# A nanobody against a response regulator aspartate phosphatase

One tyrosine on a target helix meets two phenylalanines and a serine of the starting nanobody. It belongs to a response regulator aspartate phosphatase from Geobacillus proteiniphilus, possibly represented here by a single domain. All structures and outcomes that follow are computed, not measured.

Target sequence: MLDDRRLLGIVEHNLGHLKGMKRQYREAVQHYENSLIYKEDAPLDARLITLLSLVRVHCDAKHYRKASMAVEEGWKQLEQAPNGASEHYEYYLHFSIYRLLLSGEDELLERLLKQEAIPYFQKKKEYDDASLYAEYLADCYMRRRQYKQAAQYYQLSCTLLRTQTGV

Starting nanobody: QVQLQESGGGLVQAGGSLRLSCAASGSTSSIFTMGWYRQAPGKEREFVAGISFVGFKSYADSVKGRFTISRDNDTVYLQMNSLKPEDTAVYYCAARLFGSSDSPEDYDYWGQGTQVTVSS

Predicted structure:
């Protein structure tokens, strides 16, 4: 019984990821939501990885209101957890980034990405996340017409992506 | 390069309230998180509450619902309600800088502490 629910949570999460890779966003969302139902009693990290995936697929689908709702749910769960920020620090960073991104807080987003998140994920060798967030920082500079800094961070994003893929 | 100054400690009867303040000065733009720790006589120092530069708040289970952390610029406040004799301790303000260490629990700067005494 418990093993079945945990396995179904994993299966639905992985199906959500596969559908998202095929840009089948409605189906991806449904699978991630099913995963969260099966994971309601799972450890916090297991729920947060699926909530983060749900945020990302909503952003890919340009459903920004729904993305914001998923961000606020992840933020709420982190606040309610004992020592949540310290024990789940990578998810605290993920949800803080998306909260600032989706609310248009570009100055705070720049400080968080440049001074904490990108160095953190690089140091942890999480190069896919570091690359994504370097791209977000470059986009932030593009919106402010700081093209030299944007070019630097797009280049960093490409370098980090090649490191992750071994190219 | 950051200095922290606590204030607001004192003697209060059980059930009472106190408000602690921590003013940061110096290179305050480099502060990522500020928080409060406390140490009772003969006990290890323990986390009480923290607030990040984006407003994320954390509380120890022993103070949830009774204590509230807030921030106004470079000053952090700890509103302590429904105080118990067990809350008697020296309260220390602490600050963690952006990118300062591998662990978010490693605070870089500490205040000198302010005494809180709760009588029964």
């Amino acid at each position: 019984m418990l093993d079945d629910r945990r396995l179904l949570g994993i299966v639905e999460h992985n199906l959500g990821h596969l559908k998202g890779m095929k840009r089948q966003y409605r189906e991806a969302v449904q699978h991630y939501e099913n995963s969260l139902i099966y994971k309601e009693d799972a450890p916090l990290d297991a729920r947060l990885i699926t909530l983060l995936s749900l945020v990302r697929v909503h952003c890919d689908a340009k459903h920004y209101r729904k993305a914001s709702m998923a961000v606020e749910e992840g933020w709420k769960q982190l606040e309610q957890a004992p020592n949540g920020a310290s024990e789940h620090y990578e998810y605290y960073l993920h949800f803080s980034i998306y909260r600032l991104l989706l609310s248009g807080e570009d100055e705070l987003l720049e400080r968080l990405l440049k001074q904490e998140a990108i160095p953190y994920f690089q140091k942890k060798k999480e190069y896919d996340d570091a690359s994504l967030y370097a791209e977000y920082l470059a986009d932030c500079y593009m919106r402010r017409r700081q093209y030299k800094q944007a070019a630097q961070y797009y280049q960093l994003s490409c370098t980090l992506l090649r490191t992750q893929t071994g190219v | 390069q950051v200095q922290l100054q606590e204030s607001g400690g004192g003697l209060v009867q059980a059930g009472g309230s106190l408000r602690l303040s921590c003013a940061a000065s110096g290179s305050t733009s480099s502060i990522f998180t500020m928080g409060w720790y406390r140490q009772a006589p003969g006990k290890e120092r323990e986390f009480v509450a923290g607030i990040s530069f984006v407003g994320f708040k954390s509380y120890a289970d022993s103070v949830k619902g009774r204590f509230t952390i807030s921030r106004d610029n470079d000053t952090v406040y700890l509103q302590m309600n429904s105080l118990k004799p067990e809350d008697t301790a020296v309260y220390y303000c602490a600050a963690r800088l952006f990118g300062s260490s591998d662990s978010p629990e490693d605070y870089d700067y500490w205040g000198q502490g302010t005494q809180v005494t709760v009588s029964s």

Numbering is sequential along each chain, making that tyrosine Tyr92. Each variant carries replacements in the binder and is compared with the parent sequence, the best design so far.

## CDR3 and its partner loop, CDR2

Does Pro104Leu, in CDR3, make this a weaker binder? It is predicted to be stronger, in fact. Proline rests against the target's Ser86 and Tyr89, whereas leucine reaches Ala85, Tyr89 and Tyr92, plausibly covering more aromatic surface. The binder's Arg96 and Asp102 also gain contacts, and Leu104 is carried forward.

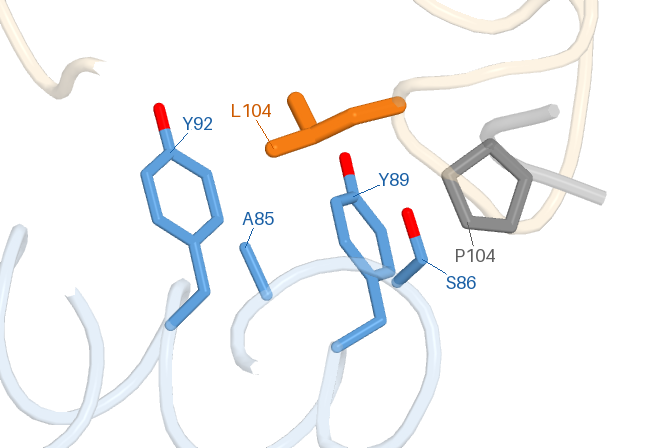
Pro104Leu beside Ala85, Ser86, Tyr89 and Tyr92, with the old side chain gray, the new one orange and target residues blue. These views use one predicted model apiece and draw its polar contacts as dashes; a bond that most other predictions lack is treated as absent in the text.

Is Gly99Lys with Asp102Tyr, both in CDR3, an improvement on the parent sequence? No, the prediction is a large step backward. In the parent, Gly99's backbone hydrogen-bonds to target Glu116, and Asp102 forms salt bridges with target Lys123 and Lys124. The variant cannot be placed reliably, so its contacts are unknown.

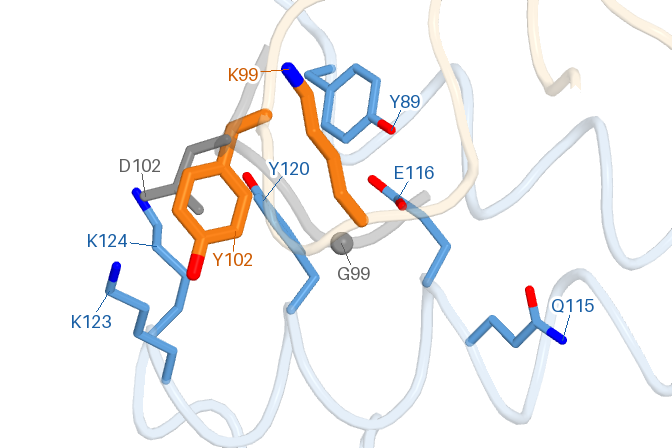
Gly99Lys and Asp102Tyr near target Glu116, Tyr120, Lys123 and Lys124.

Do Val54Ser, in CDR2, and Asp102Val push affinity up or down? Far down, as modelled, with no dependable binding arrangement. Serine is a polar substitute for a valine that touches target Leu100, while Val102 cannot pair with a lysine's charge. Either change could be responsible.

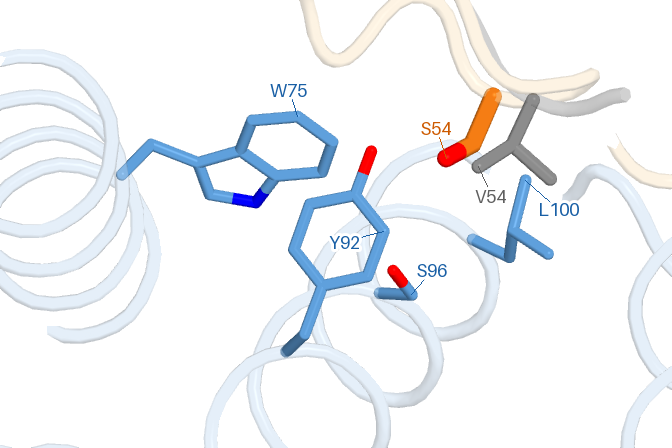
Val54Ser near target Trp75, Tyr92, Ser96 and Leu100.

Do Phe53His, in CDR2, and Asp102Asn weaken binding? Yes, greatly, according to a prediction that leaves the binder's position uncertain. Phe53 lies against target Leu108, Arg111 and Leu112, a largely greasy surface that may suit histidine poorly. Asp102 changes too, however, so the causes remain entangled.

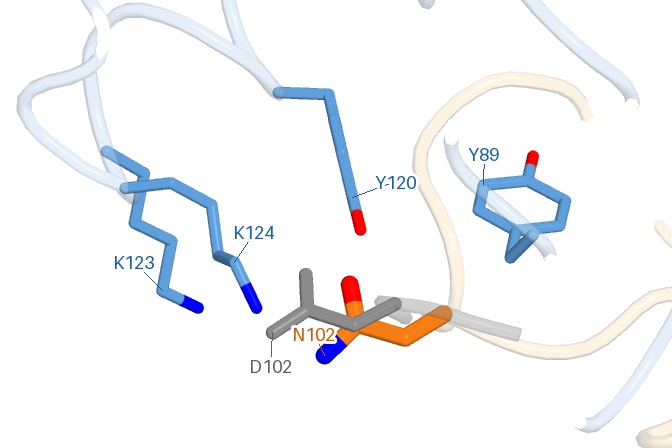
Asp102Asn near target Tyr120, Lys123 and Lys124.

## CDR2 around the target's Tyr92 and Trp75

Would Ser52Thr, in CDR2, improve on the parent sequence? No, the two are predicted to be roughly equal. Threonine keeps serine's hydrogen bond to target Tyr92 and adds packing there, while binder Phe53 loses touch with target Arg111. The parent stays.

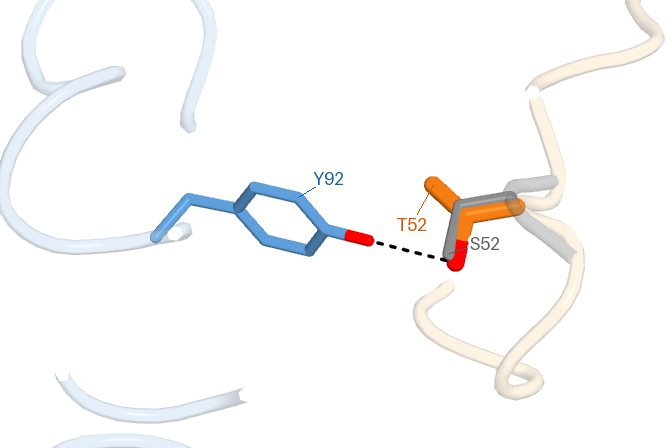
Ser52Thr beside target Tyr92.

Which way does Val54Ile move affinity? Up, by the computation. Valine reaches only target Leu100, but isoleucine also meets Trp75 and Ser96, suggesting that its extra carbon fills spare room. Although Phe53 again loses its Arg111 contact, Ile54 joins the parent sequence.

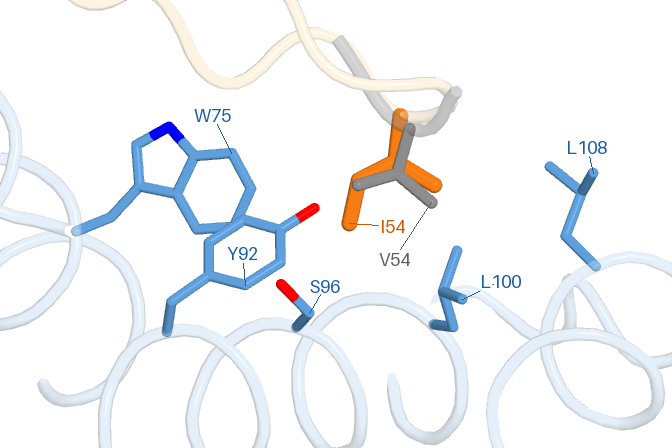
Val54Ile among target Trp75, Ser96 and Leu100.

Does Ser52Arg, together with the reversal Leu104Pro, give a weaker binder? No, a stronger one is predicted. Arg52 gives up serine's hydrogen bond to target Tyr92 but lies against both Tyr89 and Tyr92, as arginine's flat, charged end often does with aromatic rings. Binder Phe53 gains a backbone hydrogen bond to Tyr92, while Pro104 keeps only Tyr89 of leucine's partners. Neither replacement is tested alone, and both are carried forward.

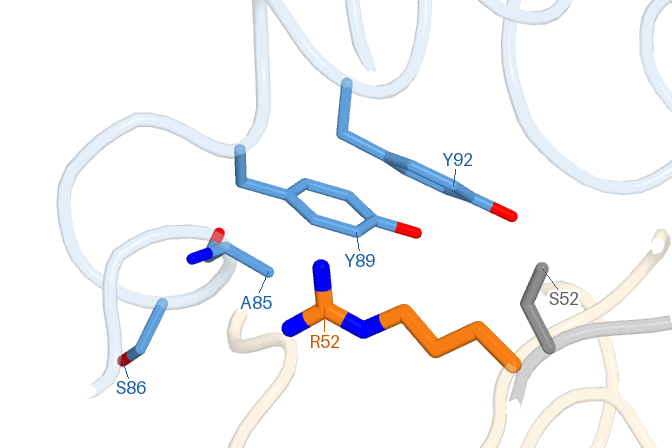
Ser52Arg beside target Tyr89 and Tyr92.

Is Arg52Ser with Asp102Leu an improvement? No, it is a predicted step backward. Serine regains its hydrogen bond to target Tyr92 but does not reach Tyr89, and Phe53's backbone bond disappears. Leu102 forfeits the salt bridge to target Lys123 and finds no lasting partner. Losses in either loop could matter.

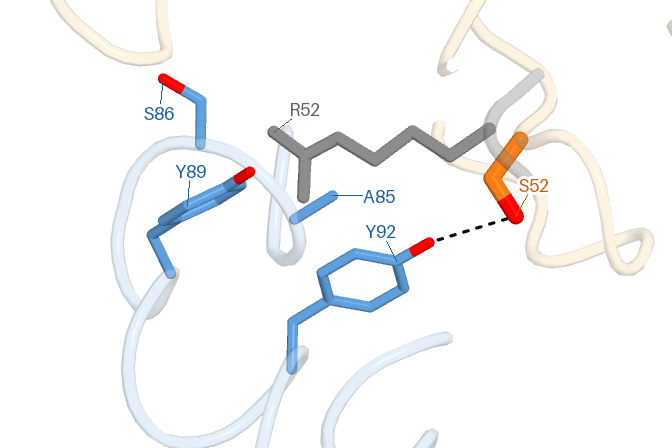
Arg52Ser beside target Tyr89 and Tyr92.

Does Ile54Val send affinity up or down? Sharply down, in the prediction. Valine still touches target Trp75 and Leu100 but loses Ser96. The direction agrees with isoleucine filling this space better, though so small a change in contacts hardly explains the size of the drop.

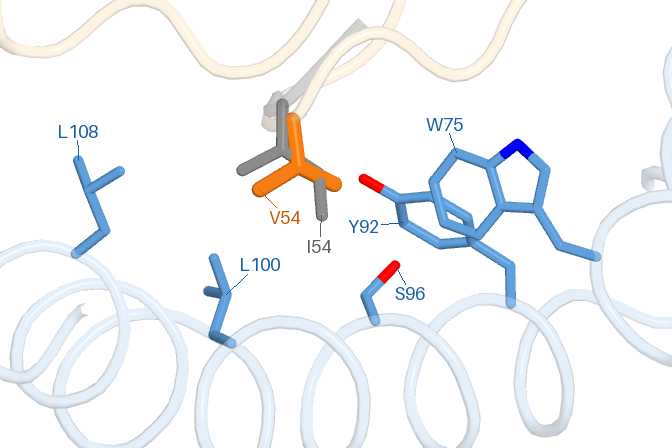
Ile54Val among target Trp75, Ser96 and Leu100.

## CDR3 and CDR1 at the target's Lys123 and Glu116

Does Asp102Ser alone make the binder weaker? Not weaker, just about equivalent in predicted binding, and the parent is kept. The salt bridge to target Lys123 dwindles to a glancing touch. That charge pair thus seems dispensable in this parent, a caution against blaming earlier setbacks on its loss alone.

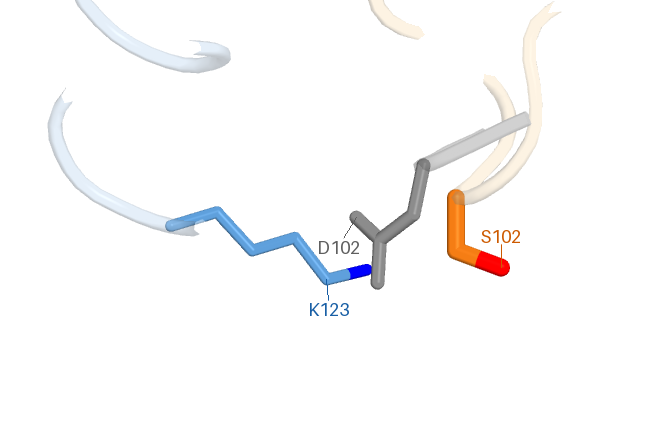
Asp102Ser beside target Lys123.

Might Arg96Tyr, in CDR3, improve on the parent sequence? No, it is computed to be far worse. Arginine's salt bridge with target Glu116 becomes a hydrogen bond from tyrosine. Here the positive charge probably matters, although the rigid ring may also fit poorly.

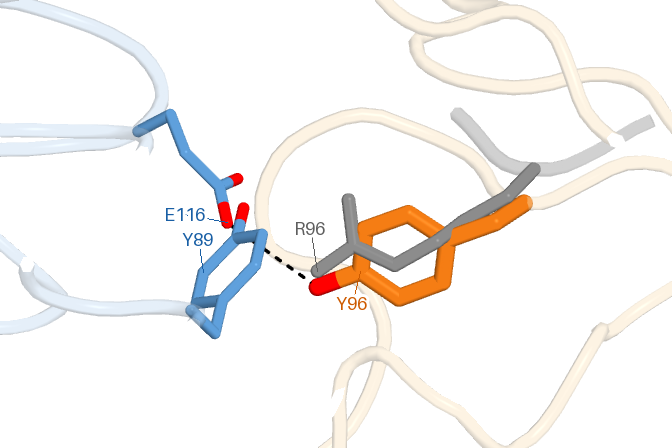
Arg96Tyr near target Tyr89 and Glu116.

Where do Phe32Leu, in CDR1, and Asp102Leu take affinity? Steeply down, as modelled. Phe32 spans target Tyr89, Tyr92, Leu112 and Glu116, whereas leucine retains only Glu116, and Leu102 again lacks a stable partner. The binder shifts, with Arg52 leaving Tyr89 and pairing with Glu116. Loss of the central ring is a plausible cause, but this variant does not isolate it.

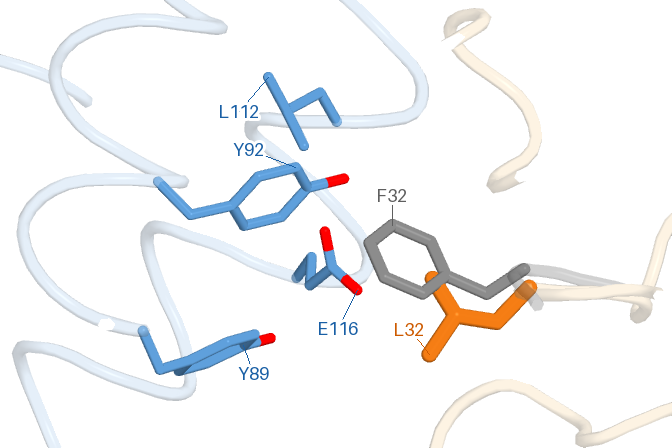
Phe32Leu among target Tyr89, Tyr92, Leu112 and Glu116.

## The hydrophobic tip of CDR2

Does Phe53Gln weaken the binder? Yes, predicted binding is much weaker, and no trustworthy placement emerges. The parent's ring sits against target Leu108 and Leu112, which presumably offer a polar amide little in return for shedding water.

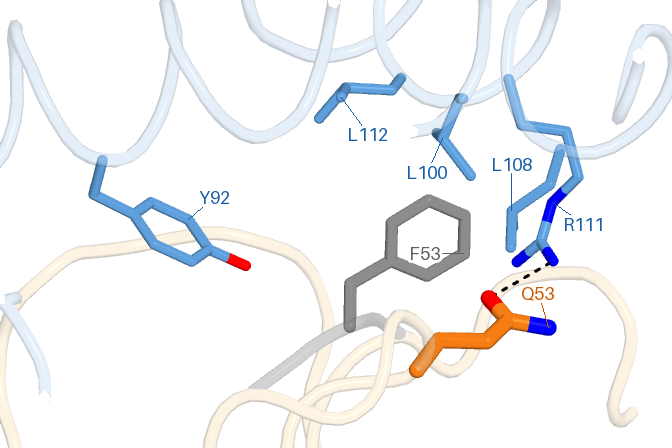
Phe53Gln near target Tyr92, Leu108 and Leu112.

Is Phe56His an advance on the parent sequence? No, it is a major predicted setback. Phe56 nestles among target Trp75, Leu78, Glu79, Ala85 and Tyr92. Smaller, more polar histidine probably serves that patch poorly, though the modelled complex is too uncertain to show how.

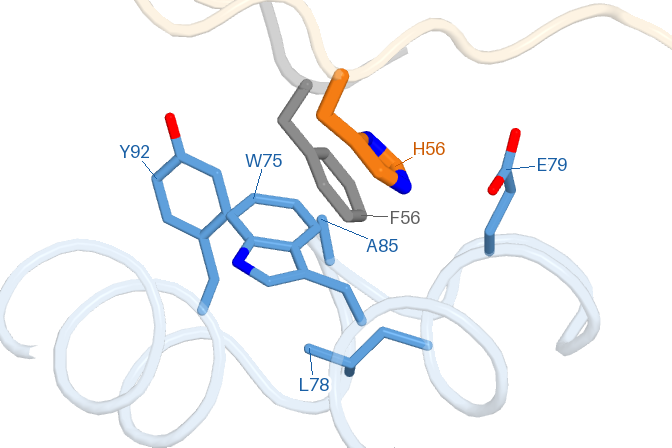
Phe56His among target Trp75, Leu78, Glu79, Ala85 and Tyr92.

Does Ile54Phe raise or lower affinity? It lowers the expected affinity greatly, leaving the binding geometry unresolved. Isoleucine fits against target Trp75, Ser96 and Leu100, where a phenyl ring, though also hydrophobic, may be too bulky.

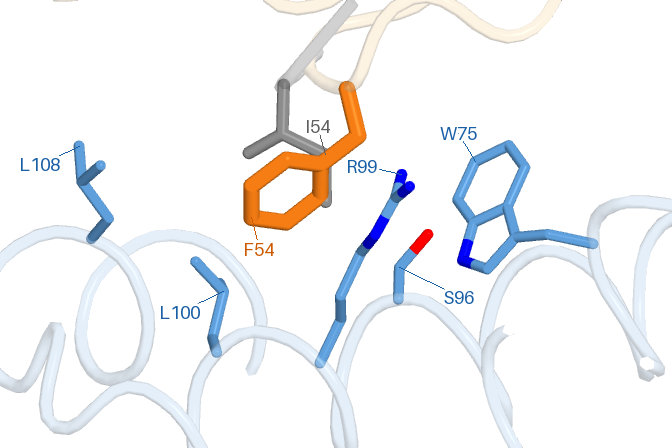
Ile54Phe near target Trp75, Ser96, Arg99 and Leu100.

## The whole interface

The best design carries Ser52Arg and Val54Ile, with proline restored at 104. It is predicted to bind far better than the starting nanobody, with moderate confidence in the modelled interface.

Final sequence: QVQLQESGGGLVQAGGSLRLSCAASGSTSSIFTMGWYRQAPGKEREFVAGIRFIGFKSYADSVKGRFTISRDNDTVYLQMNSLKPEDTAVYYCAARLFGSSDSPEDYDYWGQGTQVTVSS

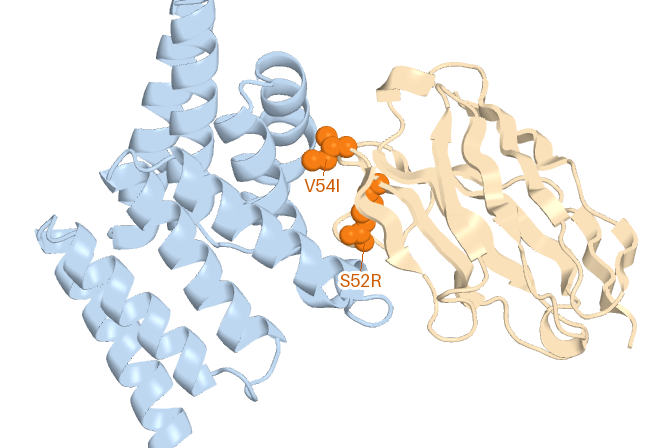
The final complex, with the target pale blue, the binder pale orange and the side chains from Ser52Arg and Val54Ile as orange spheres.

What, then, does this target want from a binder? The predictions favor a hydrophobic CDR2, with phenylalanines at 53 and 56 and isoleucine at 54, where both smaller valine and larger phenylalanine fare worse. They also favor Arg96 opposite the target's Glu116. With less certainty, since the evidence comes from paired replacements, they support Arg52 and Phe32 against the target's Tyr89 and Tyr92.

Binder position 102 accepts serine as well as aspartate, and position 104 does better with leucine in the starting background, although the best design has proline. The changes to avoid, by these predictions, are polar replacements for the CDR2 phenylalanines, a change of size at 54, and trading the charge at 96 for a neutral ring.